User: Which surface of this Vibrio peptidyl-prolyl cis-trans isomerase does the nanobody cover? I number each chain sequentially, without an antibody scheme.

Target: MKVHYHGELLDGTVFDSSVERGEPISFGLNQVIKGWQEGVQLMVVGEKTRFYIPSNLGYGKNGTGPIPPSAVLIFDVELLAIE

Starting nanobody: QVQLVESGGGLVQAGGSLRLSCAASGITLDYYLPGWYRQAPGKERELVAGIRSILGLLYYADSVKGRFTISRDNAKNTVYLQMNSLKPEDTAVYYCAARSYTKRNLDYWGQGTQVTVSS

Folding the sequences together gives this model.
Amino acid sequence: MKVHYHGELLDGTVFDSSVERGEPISFGLNQVIKGWQEGVQLMVVGEKTRFYIPSNLGYGKNGTGPIPPSAVLIFDVELLAIE
Amino acid sequence: QVQLVESGGGLVQAGGSLRLSCAASGITLDYYLPGWYRQAPGKERELVAGIRSILGLLYYADSVKGRFTISRDNAKNTVYLQMNSLKPEDTAVYYCAARSYTKRNLDYWGQGTQVTVSS
Repeated sequence: MKVHYHGELLDGTVFDSSVERGEPISFGLNQVIKGWQEGVQLMVVGEKTRFYIPSNLGYGKNGTGPIPPSAVLIFDVELLAIE
Repeated sequence: QVQLVESGGGLVQAGGSLRLSCAASGITLDYYLPGWYRQAPGKERELVAGIRSILGLLYYADSVKGRFTISRDNAKNTVYLQMNSLKPEDTAVYYCAARSYTKRNLDYWGQGTQVTVSS
């Protein structure tokens, strides 16, 4: 699957954005966090969807890098292609 | 005062292995997307391997897939490139780089380390 995405915390902090970097990503569903696996598999090409991902489907109590512990994640995802 | 310092390069025979290391100071690599680039004489610098998103997704150039592995150790603030089954075509200066999760441009570069693969 190939997407553009934009990720924010609930306070509006952008923690990652393929849109702002200017290049999409490609991935297999088994390579991403559970919240993406559950949401993105239901999308069709050309769809744009906002996901609210609770921490247990994201990075949990530990977080990672710019994502603090127990964070809810907001992802805007645009499905560009199924590869 | 940010530095990325590559090490582990050198001369190796075809079919051999090397592990490159990139130690960071002045930044915490967990907050960045590290990558390895290479530049052979007379050629443009190319991305060889990179960590491409917070999701941990990896990129490899077609010429190195199955032979090279990028990894990082956040406790050591270091990113690695394991290079196996080396070919003379892999001869280049290898650069470590780090980019922001939200910026188009790379924020930081290392000075490079030479890898030479003899036949």

Advisor: It covers a hydrophobic hollow around target I25, F27, V32, I33 and W36, bordered by a polar stretch including D16, R21 and E23 and by the T64–I67 loop. The binder's CDR2 reaches into the hollow, CDR1 meets the loop and CDR3 lies along the polar stretch. All structures and binding outcomes here are computed, not measured.

User: What does Y31→Q do in CDR1?

Advisor: Predicted binding is essentially unchanged, so the starting design remains the baseline. Like tyrosine, glutamine touches target P66 and hydrogen-bonds to the G65 backbone, although binder D30 loses its own bond there. The aromatic ring seems dispensable.

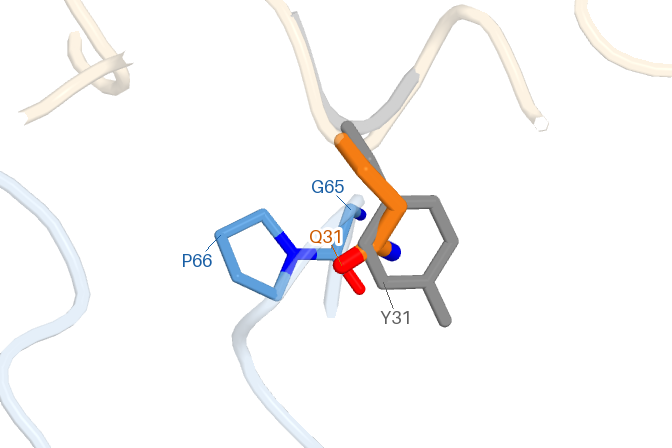
Y31→Q beside target G65 and P66, with the old side chain gray, the new one orange and target residues blue. These views use one predicted model apiece and draw its polar contacts as dashes; a bond that most other predictions lack is treated as absent in the text.

User: And I54→Y, in CDR2?

Advisor: This mutant underperforms badly in silico and cannot be placed reliably. Isoleucine nestles among target F15, D16, T64, P66 and I67, while its backbone hydrogen-bonds to D16 and Y59. Tyrosine is probably too large for that space.

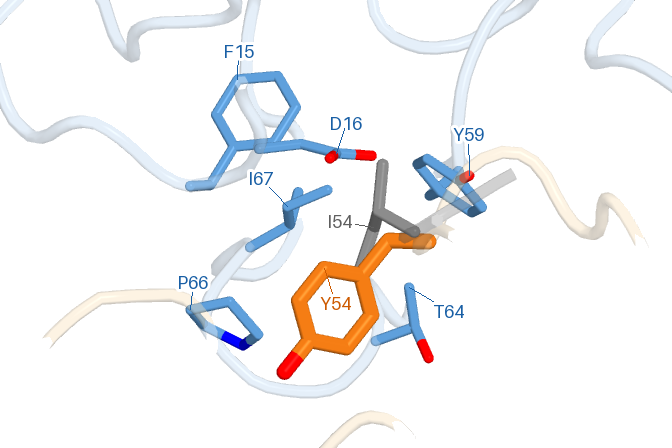
I54→Y among target F15, D16, Y59, T64, P66 and I67.

User: How does Y31→I fare?

Advisor: Predicted binding is reduced, and the binding geometry becomes uncertain. Isoleucine has no polar group to offer the target's G65 backbone, and its branched shape may sit poorly against P66.

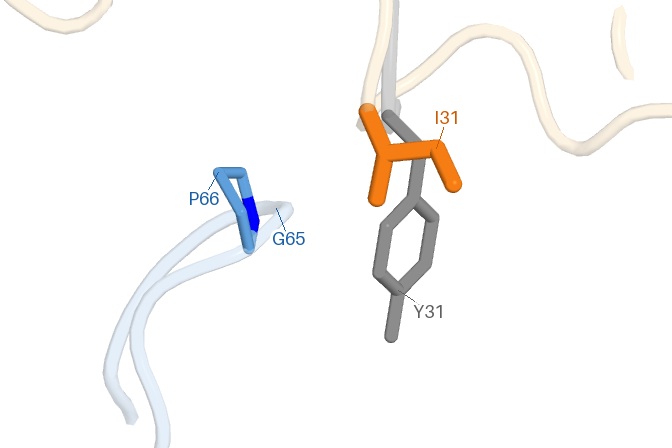
Y31→I near target G65 and P66.

User: What about R52→Y + R99→E, in CDR2 and CDR3?

Advisor: The pair is expected to reduce affinity sharply, and no dependable pose emerges. Both arginines form salt bridges with target E23, which neither replacement can do. Losing them together is a plausible cause, but their shares cannot be separated.

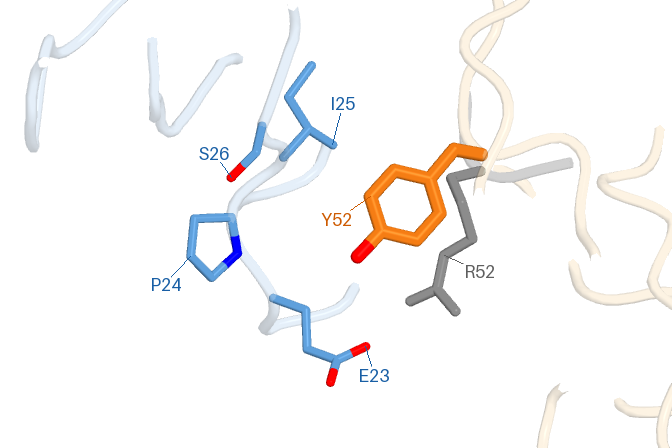
R52→Y near target E23, P24, I25 and S26.

User: And L57→R + Y101→P, in the same loops?

Advisor: Predicted binding is greatly reduced, with no trustworthy placement. Arginine brings a charge to where leucine rests against target I25, F27, Q31 and V32. Proline removes a ring touching target D16 and P66, and lacks the amide hydrogen that backbone pairing with S17 may need. Either could be responsible.

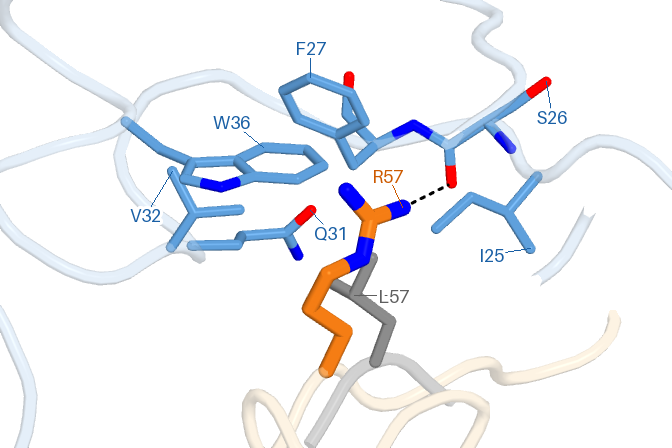
L57→R near target I25, F27, Q31, V32 and W36.

User: What happens with Y31→K + R52→H?

Advisor: The mutant underperforms in silico, and its position on the target is unclear. Histidine, shorter and mostly neutral, is unlikely to keep arginine's salt bridge to target E23, though lysine replacing the ring at G65 and P66 could also contribute.

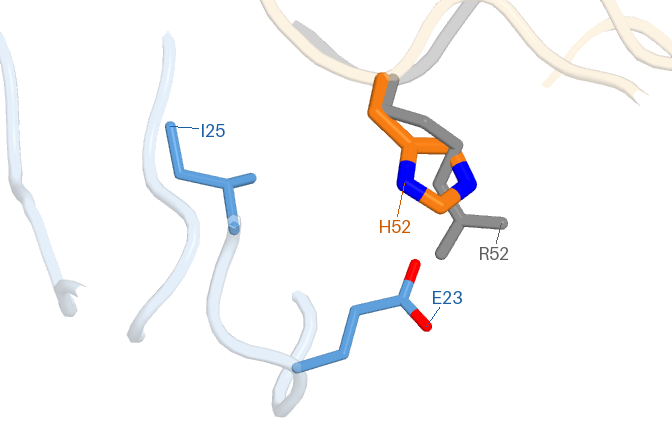
R52→H beside target E23 and I25.

User: How about L33→N in CDR1, plus I54→V?

Advisor: Together they are expected to reduce affinity. Asparagine gives up leucine's contact with target R21, and the smaller valine keeps F15, P66 and I67 but loses D16 and T64. Binder R52 gains bonds to target Y5 and D16, while D30 and Y31 lose theirs to G65. This suggests a looser fit, attributable to either mutation.

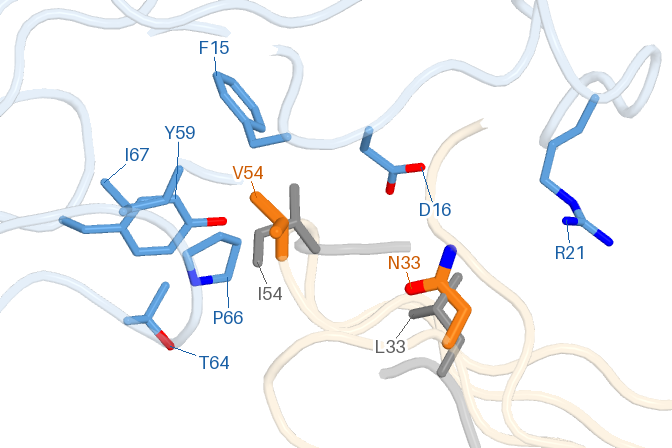
L33→N + I54→V around target F15, D16, R21, Y59 and P66.

User: What comes of Y31→F + S53→R?

Advisor: Predicted binding is reduced steeply, leaving the pose unresolved. Phenylalanine lacks the hydroxyl available for bonding to target G65. In CDR2, serine only grazes target Y5, D16 and R21, and a long arginine may not fit between them.

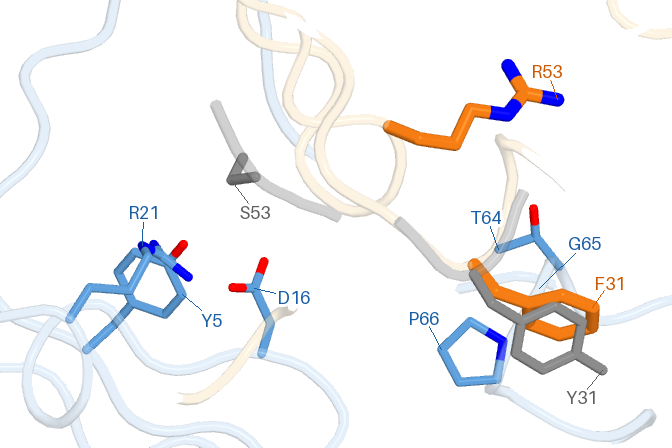
Y31→F + S53→R near target Y5, D16, R21, G65 and P66.

User: And S53→N alone?

Advisor: It underperforms in silico, without a well-defined pose. Since serine makes so little contact, the likelier explanation is that asparagine crowds the site or alters the shape of CDR2.

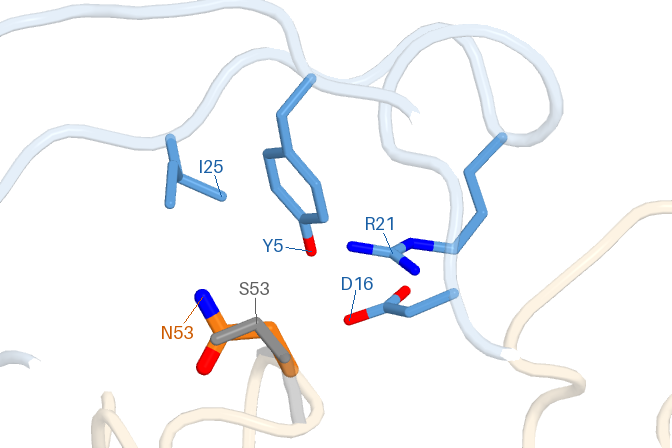
S53→N near target Y5, D16, R21 and I25.

User: What about L57→V, plus K103→R in CDR3?

Advisor: This combination is expected to enhance affinity and becomes the baseline. Valine keeps only target F27 from leucine's contacts, and arginine, like lysine, just brushes R21. Binder S53 now meets target Y5, and L55 meets V32, but the contacts do not clearly explain the gain.

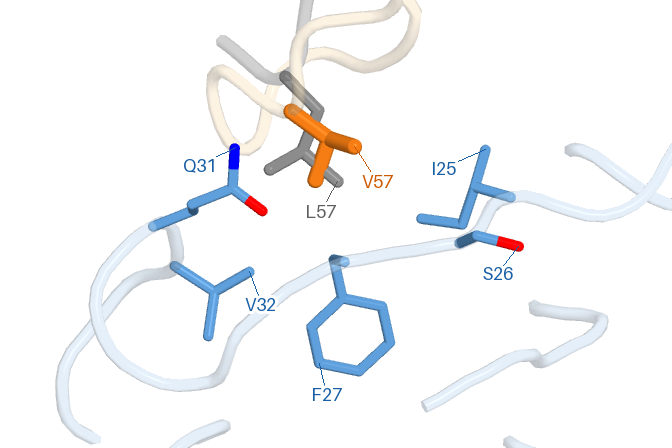
L57→V beside target I25, F27, Q31 and V32.

User: From there, what does V57→L + R99→E do?

Advisor: Predicted binding is improved, and both mutations carry forward. Restored leucine reaches target I25 and Q31 again. Position 99 loses its salt bridge to target E23, but also stops holding a positive charge beside R21; glutamate makes no lasting contact. Binder R103 now lies against R21 and bonds to its backbone, while S53 bonds to Y5. Better packing, less repulsion or both may be responsible.

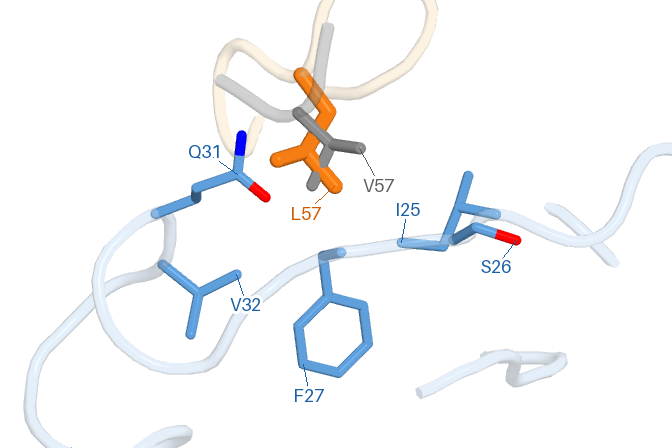
V57→L beside target I25, F27, Q31 and V32.

User: How does Y31→F + S53→A compare?

Advisor: It underperforms by a wide margin in silico. Phenylalanine still covers target G65 and P66 but loses the hydrogen bond to G65, and alanine loses serine's bond to Y5. Each mutation removes a hydroxyl, and either loss may matter.

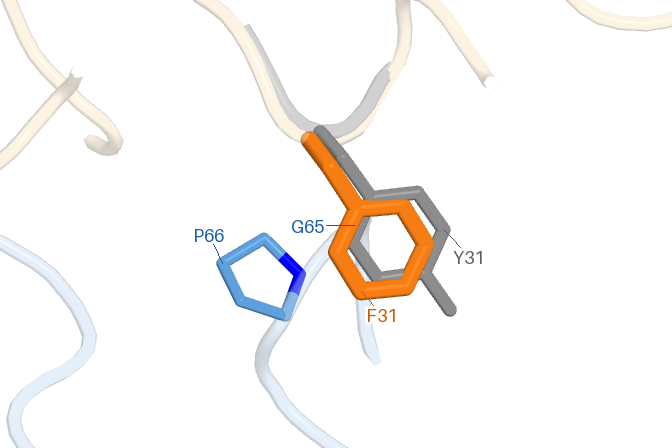
Y31→F against target G65 and P66.

User: And L55→F, in CDR2?

Advisor: The mutant outperforms in silico and takes over as the baseline. Leucine touches target I33 and W36; phenylalanine keeps these and adds I25, V32 and F75. Binder I54 also settles against target Y59, though S53 loses its bond to Y5. The larger ring appears to fill the hydrophobic hollow more completely.

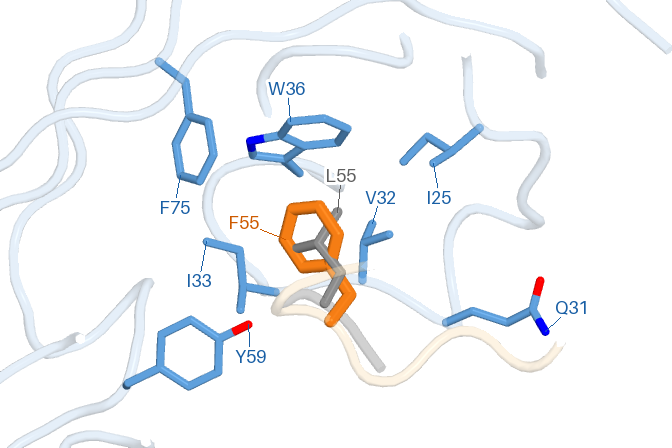
L55→F among target I25, V32, I33, W36 and F75.

User: What follows from R52→N + F55→L?

Advisor: A large reduction in affinity is expected. Asparagine bonds to target Y5 and D16, giving up the E23 salt bridge and the bond to R21. Leucine retains W36 and F75 but loses I25 and V32, and binder D30 leaves G65. Leucine is tolerated in earlier baselines, so losing arginine probably adds to the cost.

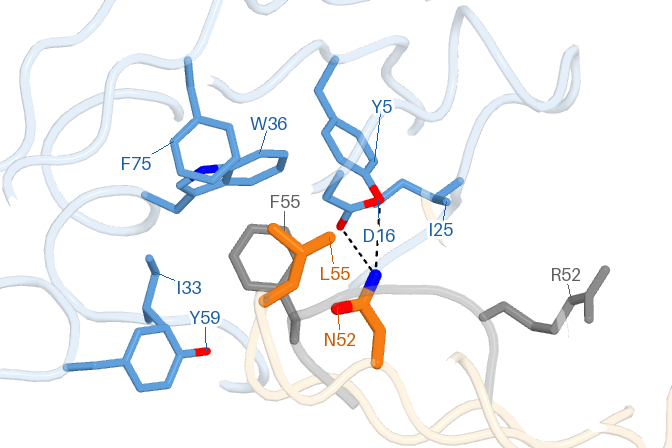
R52→N + F55→L near target Y5, D16, I33, W36 and F75.

User: What about Y31→T + Y101→N?

Advisor: Predicted binding is much reduced. Threonine still touches target G65 and P66. Asparagine keeps the backbone pairing with target S17 and adds a bond to F15, but loses P66 and the bond to R21. Binder D30 also loses its bond to G65. The smaller side chains may support the interface less well.

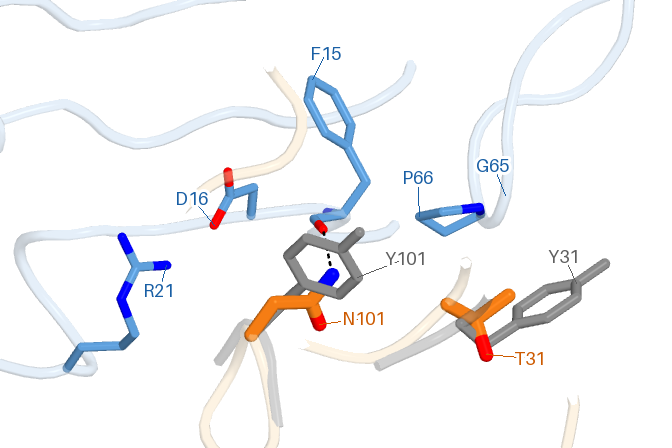
Y31→T + Y101→N near target F15, D16, R21, G65 and P66.

User: And F55→Y, plus S100→T in CDR3?

Advisor: This pair underperforms severely in silico, with no reliable bound arrangement. Tyrosine would push a hydroxyl into the nonpolar hollow around target W36 and F75, where burial may be costly. Serine hardly reaches target R21, but threonine could still disturb CDR3.

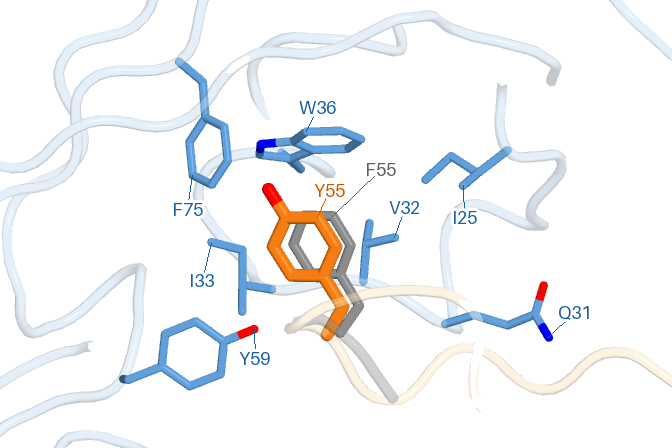
F55→Y among target I25, V32, I33, W36 and F75.

User: How does R103→N + R104→P fare in CDR3?

Advisor: It is expected to reduce affinity substantially. Asparagine loses arginine's packing against target E20 and R21 and its bond to the R21 backbone. Proline touches R21 but forfeits V14 and a salt bridge to E20. Long, positive side chains seem to suit this edge.

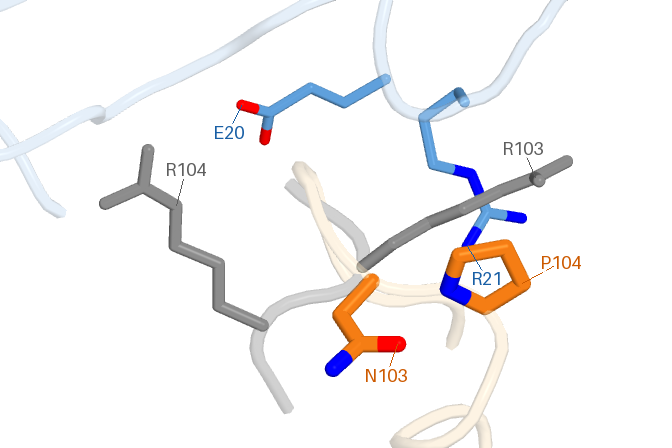
R103→N + R104→P near target E20 and R21, with the old binder overlaid on the new pose.

User: And I54→F + L57→F?

Advisor: Predicted binding is heavily reduced, and the model cannot settle on a pose. Both rings replace well-seated aliphatic side chains, at target F15, Y59 and I67 and at I25, F27 and Q31. Crowding at position 54 would fit the I54→Y result, though position 57 may contribute.

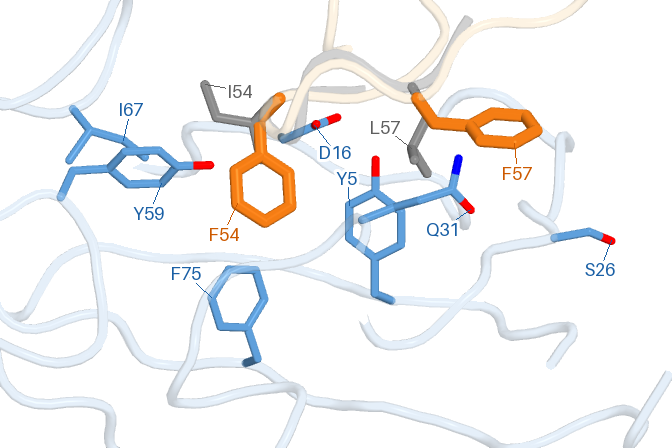
I54→F + L57→F near target Y5, D16, Q31, Y59, I67 and F75.

User: Which design is best overall, and what does this target want?

Advisor: The best carries L55→F + R99→E + K103→R. Its predicted binding is greatly improved over the start, with moderate confidence in the interface.

Final nanobody: QVQLVESGGGLVQAGGSLRLSCAASGITLDYYLPGWYRQAPGKERELVAGIRSIFGLLYYADSVKGRFTISRDNAKNTVYLQMNSLKPEDTAVYYCAAESYTRRNLDYWGQGTQVTVSS

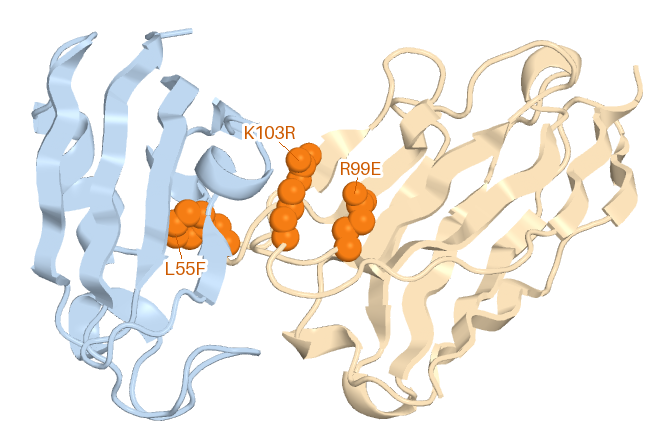
The final complex, with the target pale blue, the binder pale orange and side chains differing from the start as orange spheres.

The predictions favor a closely fitted hydrophobic CDR2: isoleucine at binder position 54 against target F15 and P66, phenylalanine at 55 in the W36 hollow, and leucine at 57 beside F27, where valine is also tolerated. Small serine suits position 53.

Around that core, they favor binder R52 paired with target E23, Y101 along D16 and S17, and R103 and R104 at E20 and R21. Position 99 can do without its positive charge. In CDR1, binder D30 bonds to the target's G65 backbone, and tyrosine or glutamine suits position 31.

They argue most directly against tyrosine at 54, isoleucine at 31 and asparagine at 53. Paired mutations also suggest avoiding a hydroxyl at 55, a charge at 57, proline at 101 or 104, and loss of the arginine at 52.